Target, the transcriptional activator HlyU from Gammaproteobacteria: MLGKWFKSLLGGSSSDDGSASGQGGPADTAATIEYQGFSIEAAPIPEGGQFRTAGFISGDNDGESKRIQFIRADTTGDRDSAIEHSLAKGKQIVDEQGKALLKRDYL

Starting design, a 66-residue minibinder: SVEEELKDFVVQVQYLAKKKGVSEKDFKRVIKKVAKRAKSFKQAIKLLKIAWYDIKNNGSVKKFLQ

Predicted complex (target, then binder):
């Protein structure tokens, strides 16, 4: 039933740069803001001449520091736009989930 | 929308799979199984959550694909 939908989603998107490792940390982060007690990092993922909207949200969960990656399907051709979109998406996640976001396994 | 939520989650599963060393072939097998079984976007998300935890906890998709 959904085969064409998935094919369209995955067939139209290809990541040649596959270096999605979080090992680099600071090298992946292009911008950081503080928002409602959270730290939001914009860390767009380069993908075949485009940039995938992505980043991290960090905060304190019962005395333990947490840093959780979010990744979205959206891509843009401009790195500065991807940074802006990633920060905006991070704010949206904080607005929608509040402090409970720190207890989730994915955002 | 549920469709947008599914798009985002597919990408998140794909990146977790890469991080955990799950092959692109195995990821495509996961997607094929979900596409065959799911009757709605909401059901597809539910199935992909099962795949997510198989990858996260076991570093493979063996349990999901059984």
């Amino acid at each position: 039933m959904l085969g064409k939908w998935f094919k369209s989603l995955l067939g139209g998107s290809s990541s040649d740069d596959g270096s999605a490792s979080g090992q680099g940390g600071p090298a992946d982060t292009a911008a950081t803001i503080e928002y409602q007690g959270f730290s939001i990092e914009a860390a767009p993922i380069p993908e075949g001449g485009q940039f995938r909207t992505a980043g991290f949200i960090s905060g304190d969960n019962d005395g333990e520091s947490k840093r959780i990656q979010f990744i979205r399907a959206d891509t843009t051709g401009d790195r500065d736009s991807a940074i802006e979109h990633s920060l905006a998406k991070g704010k949206q996640i904080v607005d929608e989930q509040g402090k409970a976001l720190l207890k989730r396994d994915y955002l | 929308s549920v469709e947008e939520e599914l798009k985002d989650f597919v990408v998140q599963v794909q990146y977790l799979a890469k991080k955990k060393g799950v092959s692109e072939k195995d990821f495509k097998r996961v997607i094929k199984k979900v596409a065959k079984r799911a009757k709605s976007f909401k059901q597809a998300i539910k199935l992909l959550k099962i795949a997510w935890y198989d990858i996260k906890n076991n570093g493979s998709v063996k349990k999901f694909l059984q």

The site combined a hydrophobic target helix (Leu2, Trp5, Phe6, Leu9, Leu10), strand residues Ile45, Arg52 and Ile71, and loops carrying Arg72, Ala73, Asp105 and Tyr106. The binder's first helix ran across all three regions, its second lay against the target helix, and its third reached both that helix and the Asp105–Tyr106 loop. Every structure and outcome described here was computed, and none was measured.

Step 1 made Val11→Ala in the binder's first helix, and the predicted effect was positive. Valine had packed on target Arg52 and Ala73, whereas alanine kept only Arg52. Binder Tyr15 also lost its hydrogen bond to target Glu47 and its packing on Arg52. Lost contacts do not explain a gain, but alanine favors helices and may have fitted this spot more easily. The mutation was carried forward.

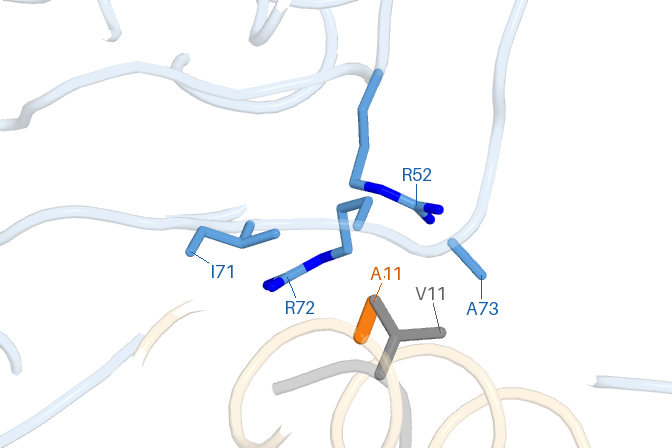
Val11→Ala beside target Arg52 and Ala73, with the old side chain in gray, the new one in orange and target residues in blue. The close-ups each come from a single predicted structure, whose polar contacts are dashed; a bond that most other predictions lack is treated as absent in the text.

Step 2 combined Asp8→Thr in the first helix with Lys28→Ala in the second, and the modelled interaction became much weaker. Asp8 had packed on target Arg72, formed a salt bridge with it and hydrogen-bonded to the backbone of Ala73. Threonine retained only the packing. Lys28 had merely grazed target Ser14, and alanine found no regular partner. The missing carboxylate was the likelier cause, though it was not isolated. Both mutations were dropped.

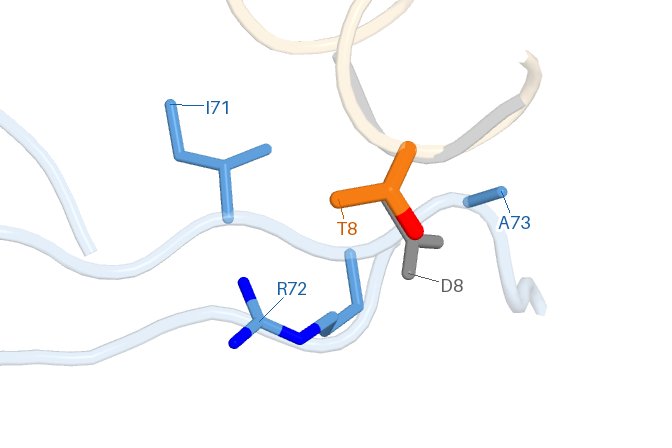
Asp8→Thr with target Ile71, Arg72 and Ala73.

In step 3, Asp8→Leu alone was predicted to be severely damaging. The model no longer placed the binder reliably, so no new contacts could be read. Leucine is close to aspartate in size but can neither pair with target Arg72's charge nor accept a hydrogen bond, suggesting that this spot needed aspartate's polar chemistry. Asp8 stayed.

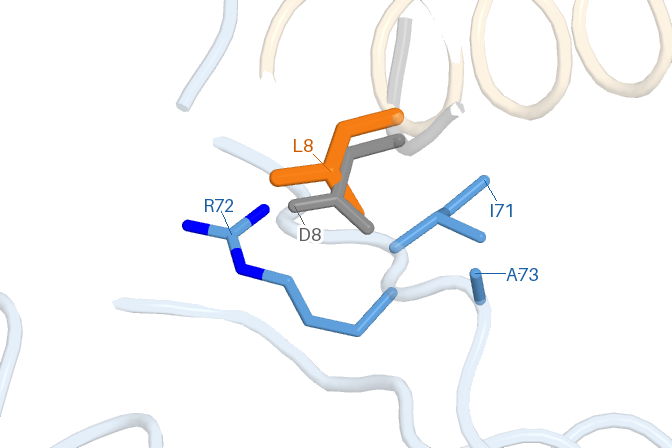
Asp8→Leu with target Ile71, Arg72 and Ala73.

Step 4 paired Val10→Ile in the first helix with Lys56→Arg in the third, which was predicted to be tolerated, with no real change. Position 10 kept target Leu9 and exchanged Phe6 for Trp5. Lys56 had no persistent contact in the best design so far, while arginine formed a salt bridge with target Asp105. That new bridge came with no net benefit, and neither mutation was kept.

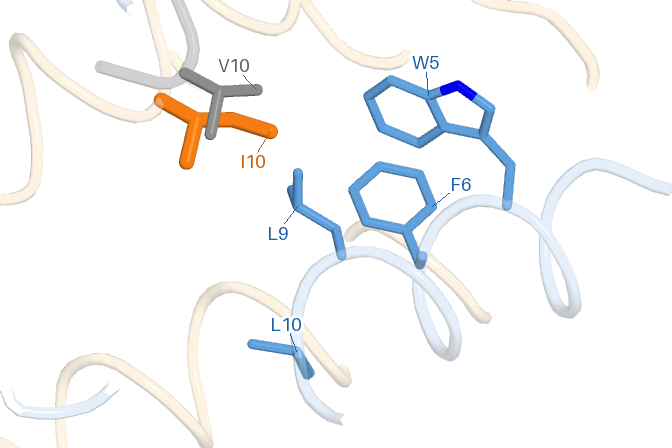
Val10→Ile with target Trp5, Phe6, Leu9 and Leu10.

With Lys18→Arg in the first helix and Lys49→Val in the third, step 5 made the modelled interaction stronger. Position 18 moved its packing from target Gln23 to Gly22, and valine only brushed target Tyr106, on which Lys49 had packed. Arginine's broad guanidinium group may suit the exposed backbone of a glycine-rich loop, but the contacts showed no clear source for the gain. Both mutations entered the best design so far.

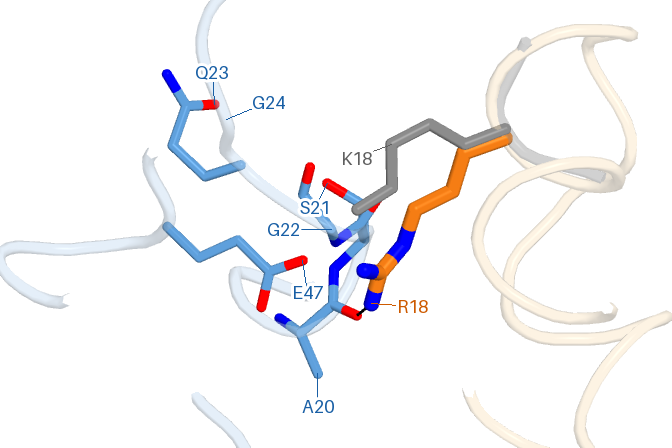
Lys18→Arg with target residues Ala20 to Gly24 and Glu47.

Step 6 introduced Leu6→Ala in the first helix and Glu24→Lys in the second, and the predicted effect was neutral. Alanine held target Trp5 but lost Phe6, and binder Lys7 left target Leu9. Glu24 had skimmed target Gly22, and lysine was similarly loose against Ala20, Ser21 and Gln23. Binder Arg18 gained packing on target Gly24 and a hydrogen bond to the Gly25 backbone. Gains and losses may have cancelled, and the pair was set aside.

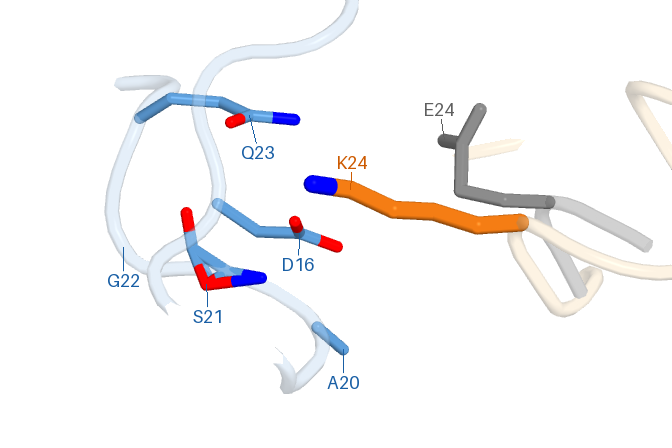
Glu24→Lys with target Asp16 and Ala20 to Gln23.

Step 7, Ala35→Ile in the second helix with Ala44→Phe in the third, was predicted to be damaging. Ala35 had packed on target Leu2 and Phe6, and Ala44 had lightly touched them. Both larger residues packed on Phe6 only, and the binder shifted. Binder Glu3 lost its hydrogen bond and packing with target Trp5, and Lys7 lost Leu9, although new contacts formed with Leu2, Trp5 and Ala73. The added bulk probably displaced the target helix. Both alanines were retained.

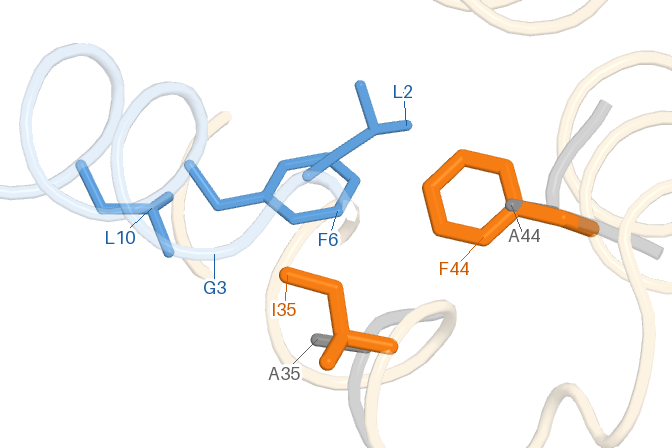
Ala35→Ile and Ala44→Phe with target Leu2, Gly3, Phe6 and Leu10.

Step 8 made Ala11→Leu and Tyr15→Phe, both in the first helix, and the predicted effect was strongly negative. Leucine packed on target Ala73 as well as Arg52, much as the original valine had. Phenylalanine kept tyrosine's packing on target Ile45 and Ile71. Crowding at position 11 was plausible, but this step could not separate it from loss of the hydroxyl. The pair was discarded.

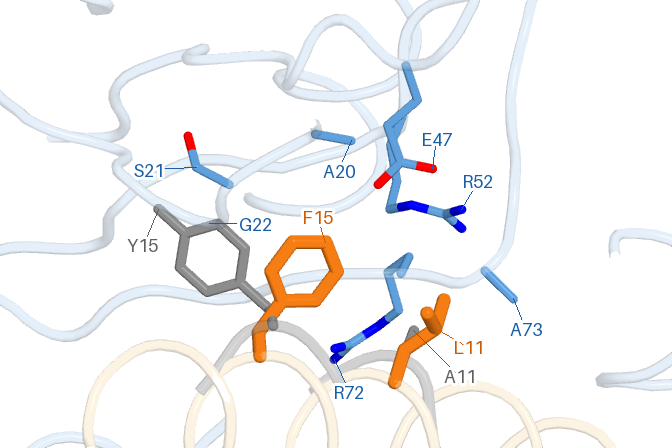
Tyr15→Phe and Ala11→Leu with target Glu47, Arg52, Arg72 and Ala73.

In step 9, Asp8→Gln and Glu24→Arg left the modelled interaction far weaker. Glutamine preserved the packing on target Arg72 and the hydrogen bond to the Ala73 backbone, but not the salt bridge. Arg24 only grazed target Ser14. Binder Lys7 and Ala11 gained target Ala73, Ala11 lost Arg52, and binder Arg18 formed a salt bridge with target Glu47. Despite the accompanying mutation, the result fitted the earlier Asp8 replacements, all of which removed the negative charge. Neither change was kept.

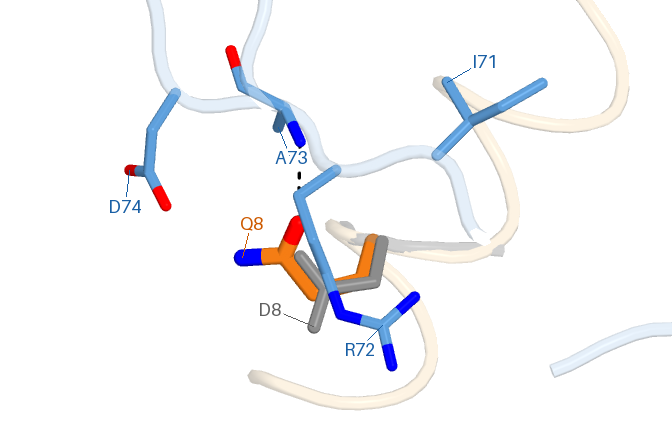
Asp8→Gln with target Ile71, Arg72, Ala73 and Asp74.

Step 10 placed Ile31→Tyr in the second helix and Ala38→Phe in the following loop, with a negative predicted effect. Ile31 had packed on target Phe6 and Leu10, but tyrosine reached only Leu10. Position 38 remained marginal, going from light contact with target Met1 and Leu2 to Leu2 alone. A compact aliphatic side chain may have fitted against Phe6 better than a polar-tipped ring. Both mutations were dropped.

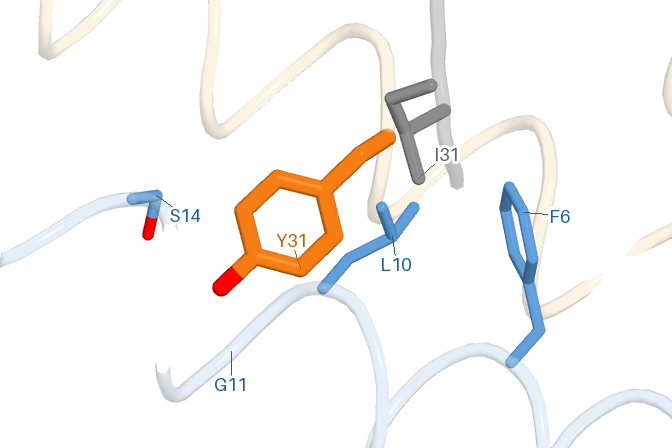
Ile31→Tyr with target Phe6, Leu10, Gly11 and Ser14.

Step 11 tested Tyr15→Phe alone, and it was predicted to be damaging. Both rings packed on target Ile45 and Ile71, and tyrosine's hydrogen bond to Glu47 had already gone, so the contacts did not explain the hydroxyl's value. The loss was smaller than in step 8, implying that Leu11 had added harm there. Tyr15 remained.

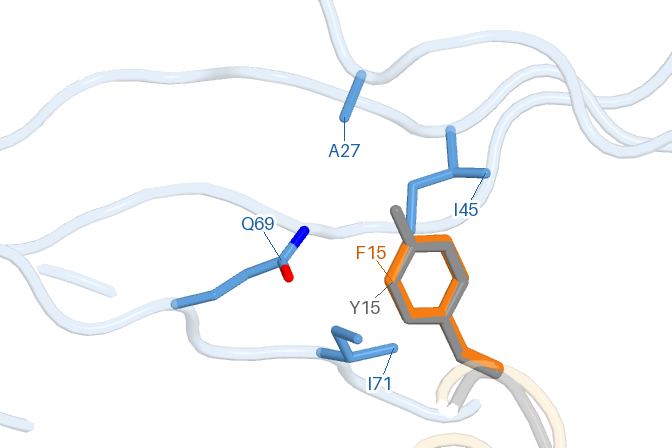
Tyr15→Phe with target Ala27, Ile45, Gln69 and Ile71.

Step 12, Glu3→Asn in the first helix with Glu24→Tyr, left the modelled interaction essentially unchanged. Asparagine still packed on target Trp5 but lost the hydrogen bond to it. Tyr24 packed on target Ser21 and Gly22, and binder Arg18 gained contacts with Gly24, the Gly25 backbone and Glu47. The Trp5 hydrogen bond was either dispensable or compensated. The pair was not adopted.

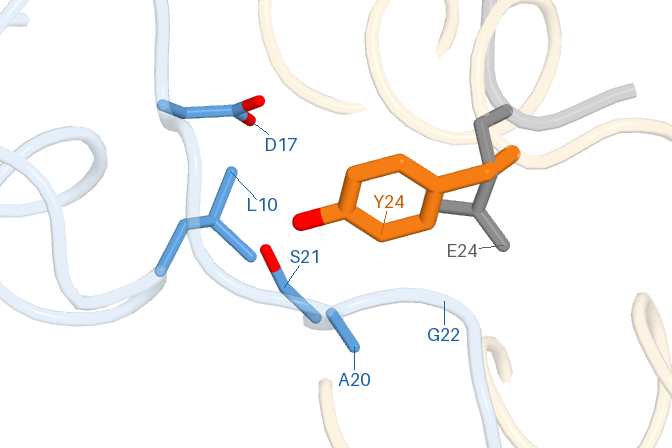
Glu24→Tyr with target Asp17, Ala20, Ser21 and Gly22.

In step 13, the first-helix mutations Phe9→Met and Val10→Ile were predicted to be tolerated, without a gain. Methionine packed on target Tyr106 as phenylalanine had, suggesting that no ring was required there. Isoleucine packed on target Trp5 in place of Phe6 and Leu9, and binder Arg18 gained a salt bridge with target Glu47. The best design so far stood.

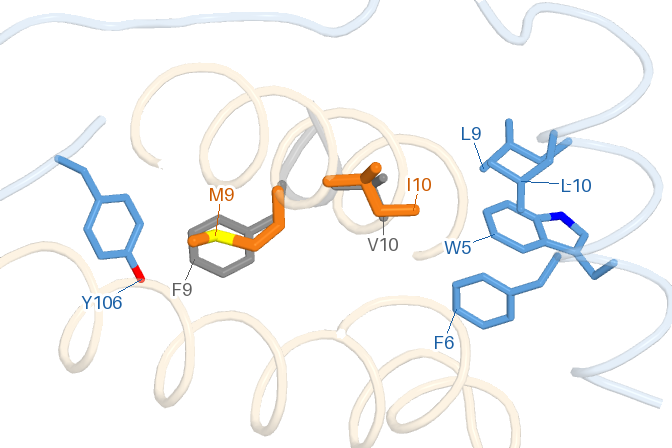
Val10→Ile and Phe9→Met with target Trp5, Phe6, Leu9, Leu10 and Tyr106.

Step 14 made Tyr15→Leu, and the modelled interaction weakened sharply. Leucine still packed on target Ile45 and Ile71, so the partners alone did not explain it. With tyrosine ahead of phenylalanine and leucine well behind, this strand surface appeared to prefer a broad ring with a hydroxyl. The mutation was rejected.

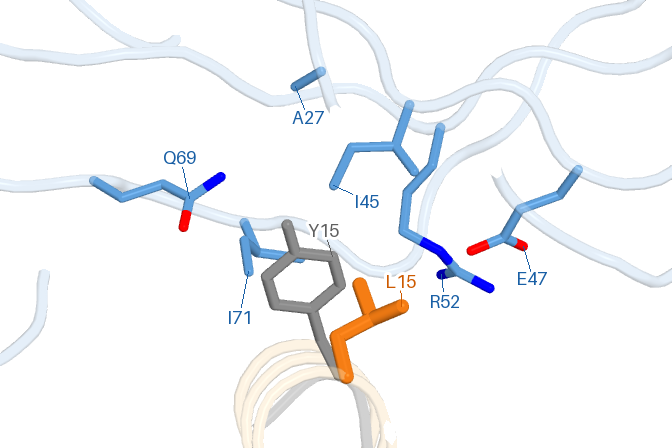
Tyr15→Leu with target Ile45, Glu47, Arg52 and Ile71.

Step 15 combined Phe9→Arg with Glu24→Lys and was predicted to be advantageous. Arginine kept the packing on target Tyr106, despite lying near the like charge of target Arg72. Lys24 packed on target Ala20, where glutamate had only skimmed Gly22. Binder Arg18 gained packing and a backbone hydrogen bond at target Gly24. Binder Gln12 moved to target Tyr106, giving up Ile71 and a hydrogen bond to the Leu107 backbone, and binder Leu6 lost Phe6. Arginine can stack on aromatic rings, and lysine may suit a loop containing target Asp17, but neither mutation could be credited alone. Both were carried forward.

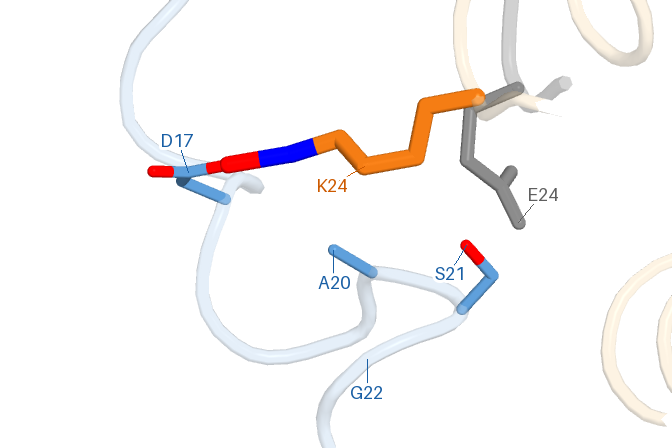
Glu24→Lys with target Asp17, Ala20, Ser21 and Gly22.

For step 16, Val10→Ile with Gln14→Arg in the first helix, the predicted effect was neutral. Isoleucine kept target Phe6 and Leu9 while exchanging Leu10 for Trp5, and binder Leu6 regained Phe6. Position 14 stayed peripheral, brushing target Leu10 and losing its faint contact with Arg52. The larger residue at position 10 again seemed only to redistribute packing. Neither mutation was retained.

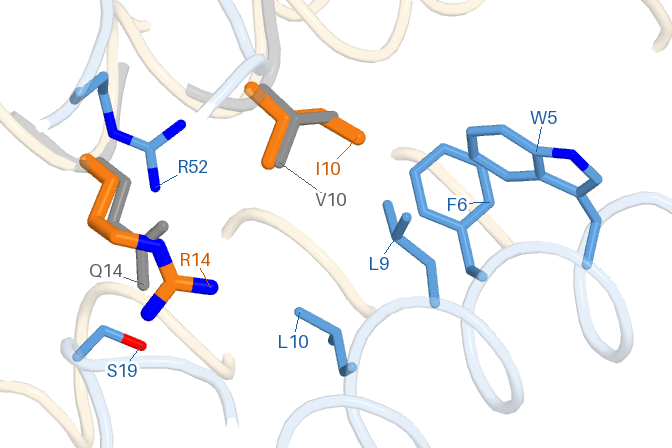
Val10→Ile and Gln14→Arg with target Trp5, Phe6, Leu9, Leu10 and Arg52.

Step 17 made Ala11→Gly, which was predicted to be very damaging. Alanine had packed on target Arg52, but with glycine the binder's placement became uncertain. Glycine removes the methyl group and tends to destabilize helices. Together with the valine and leucine results, this suggested a need for a small side chain that supports the helix. Ala11 stayed.

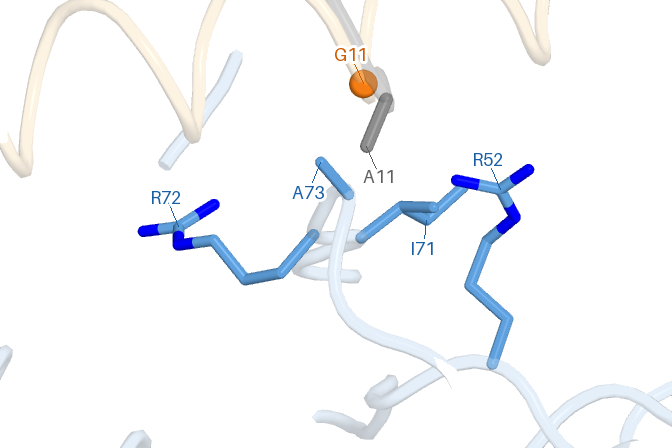
Ala11→Gly with target Arg52, Ile71, Arg72 and Ala73.

In step 18, Arg9→Met and Arg18→Lys made the modelled interaction weaker. Methionine kept target Tyr106 and removed the like-charge pairing with Arg72. Binder Gln12 returned from target Tyr106 to Ile71, and Leu6 regained target Phe6. Arg18 had packed on target Gly24 and hydrogen-bonded to the backbones of Gly24 and Gly25, whereas lysine only brushed Gly22 and Gly24. Losing those bonds was a plausible cause, though Met9 may have contributed. Both arginines were kept.

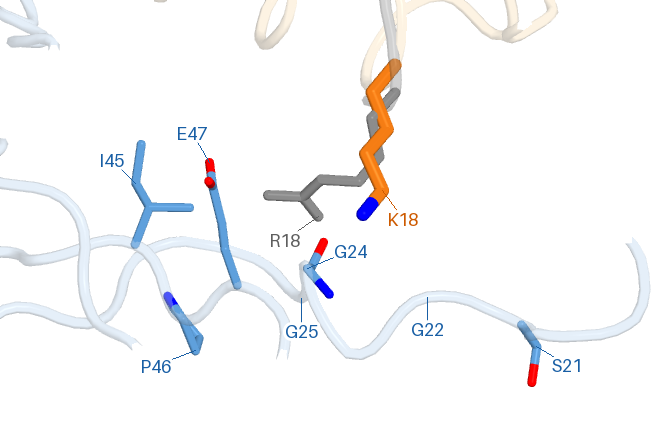
Arg18→Lys with target Gly22, Gly24, Gly25 and Glu47.

The overall best design came from step 15 and carried Phe9→Arg, Val11→Ala, Lys18→Arg, Glu24→Lys and Lys49→Val. Its modelled interaction was far stronger than the starting design's, and its interface was confidently predicted.

Final design: SVEEELKDRVAQVQYLARKKGVSKKDFKRVIKKVAKRAKSFKQAIKLLVIAWYDIKNNGSVKKFLQ

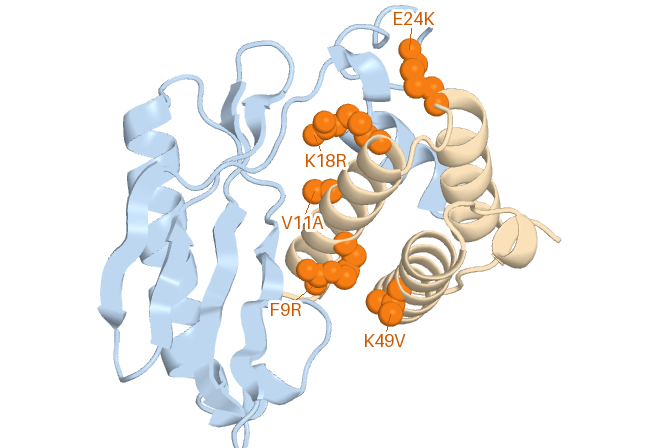
The final complex, with the target in pale blue, the binder in pale orange and side chains that differ from the start as orange spheres.

The predictions favored a binder anchored by its first helix, with Asp8 against target Arg72 and the Ala73 backbone, Ala11 against target Arg52, and Tyr15 across target Ile45 and Ile71. With less certainty, because they arrived in pairs, they favored Arg18 and Lys24 along the target's glycine-rich loop, and Arg9 and Val49 on target Tyr106. Binder Trp52 and Tyr53 completed the contact with the Asp105–Tyr106 loop. The target's hydrophobic helix was covered by nonpolar binder residues Leu6, Val10, Ile31, Val34, Ala35 and Phe41, with some latitude at positions 6 and 10. The predictions argued against removing the charge at position 8, making position 11 larger or smaller than alanine, replacing Tyr15 with phenylalanine or leucine, and adding paired bulky residues at positions 31 and 38 or 35 and 44.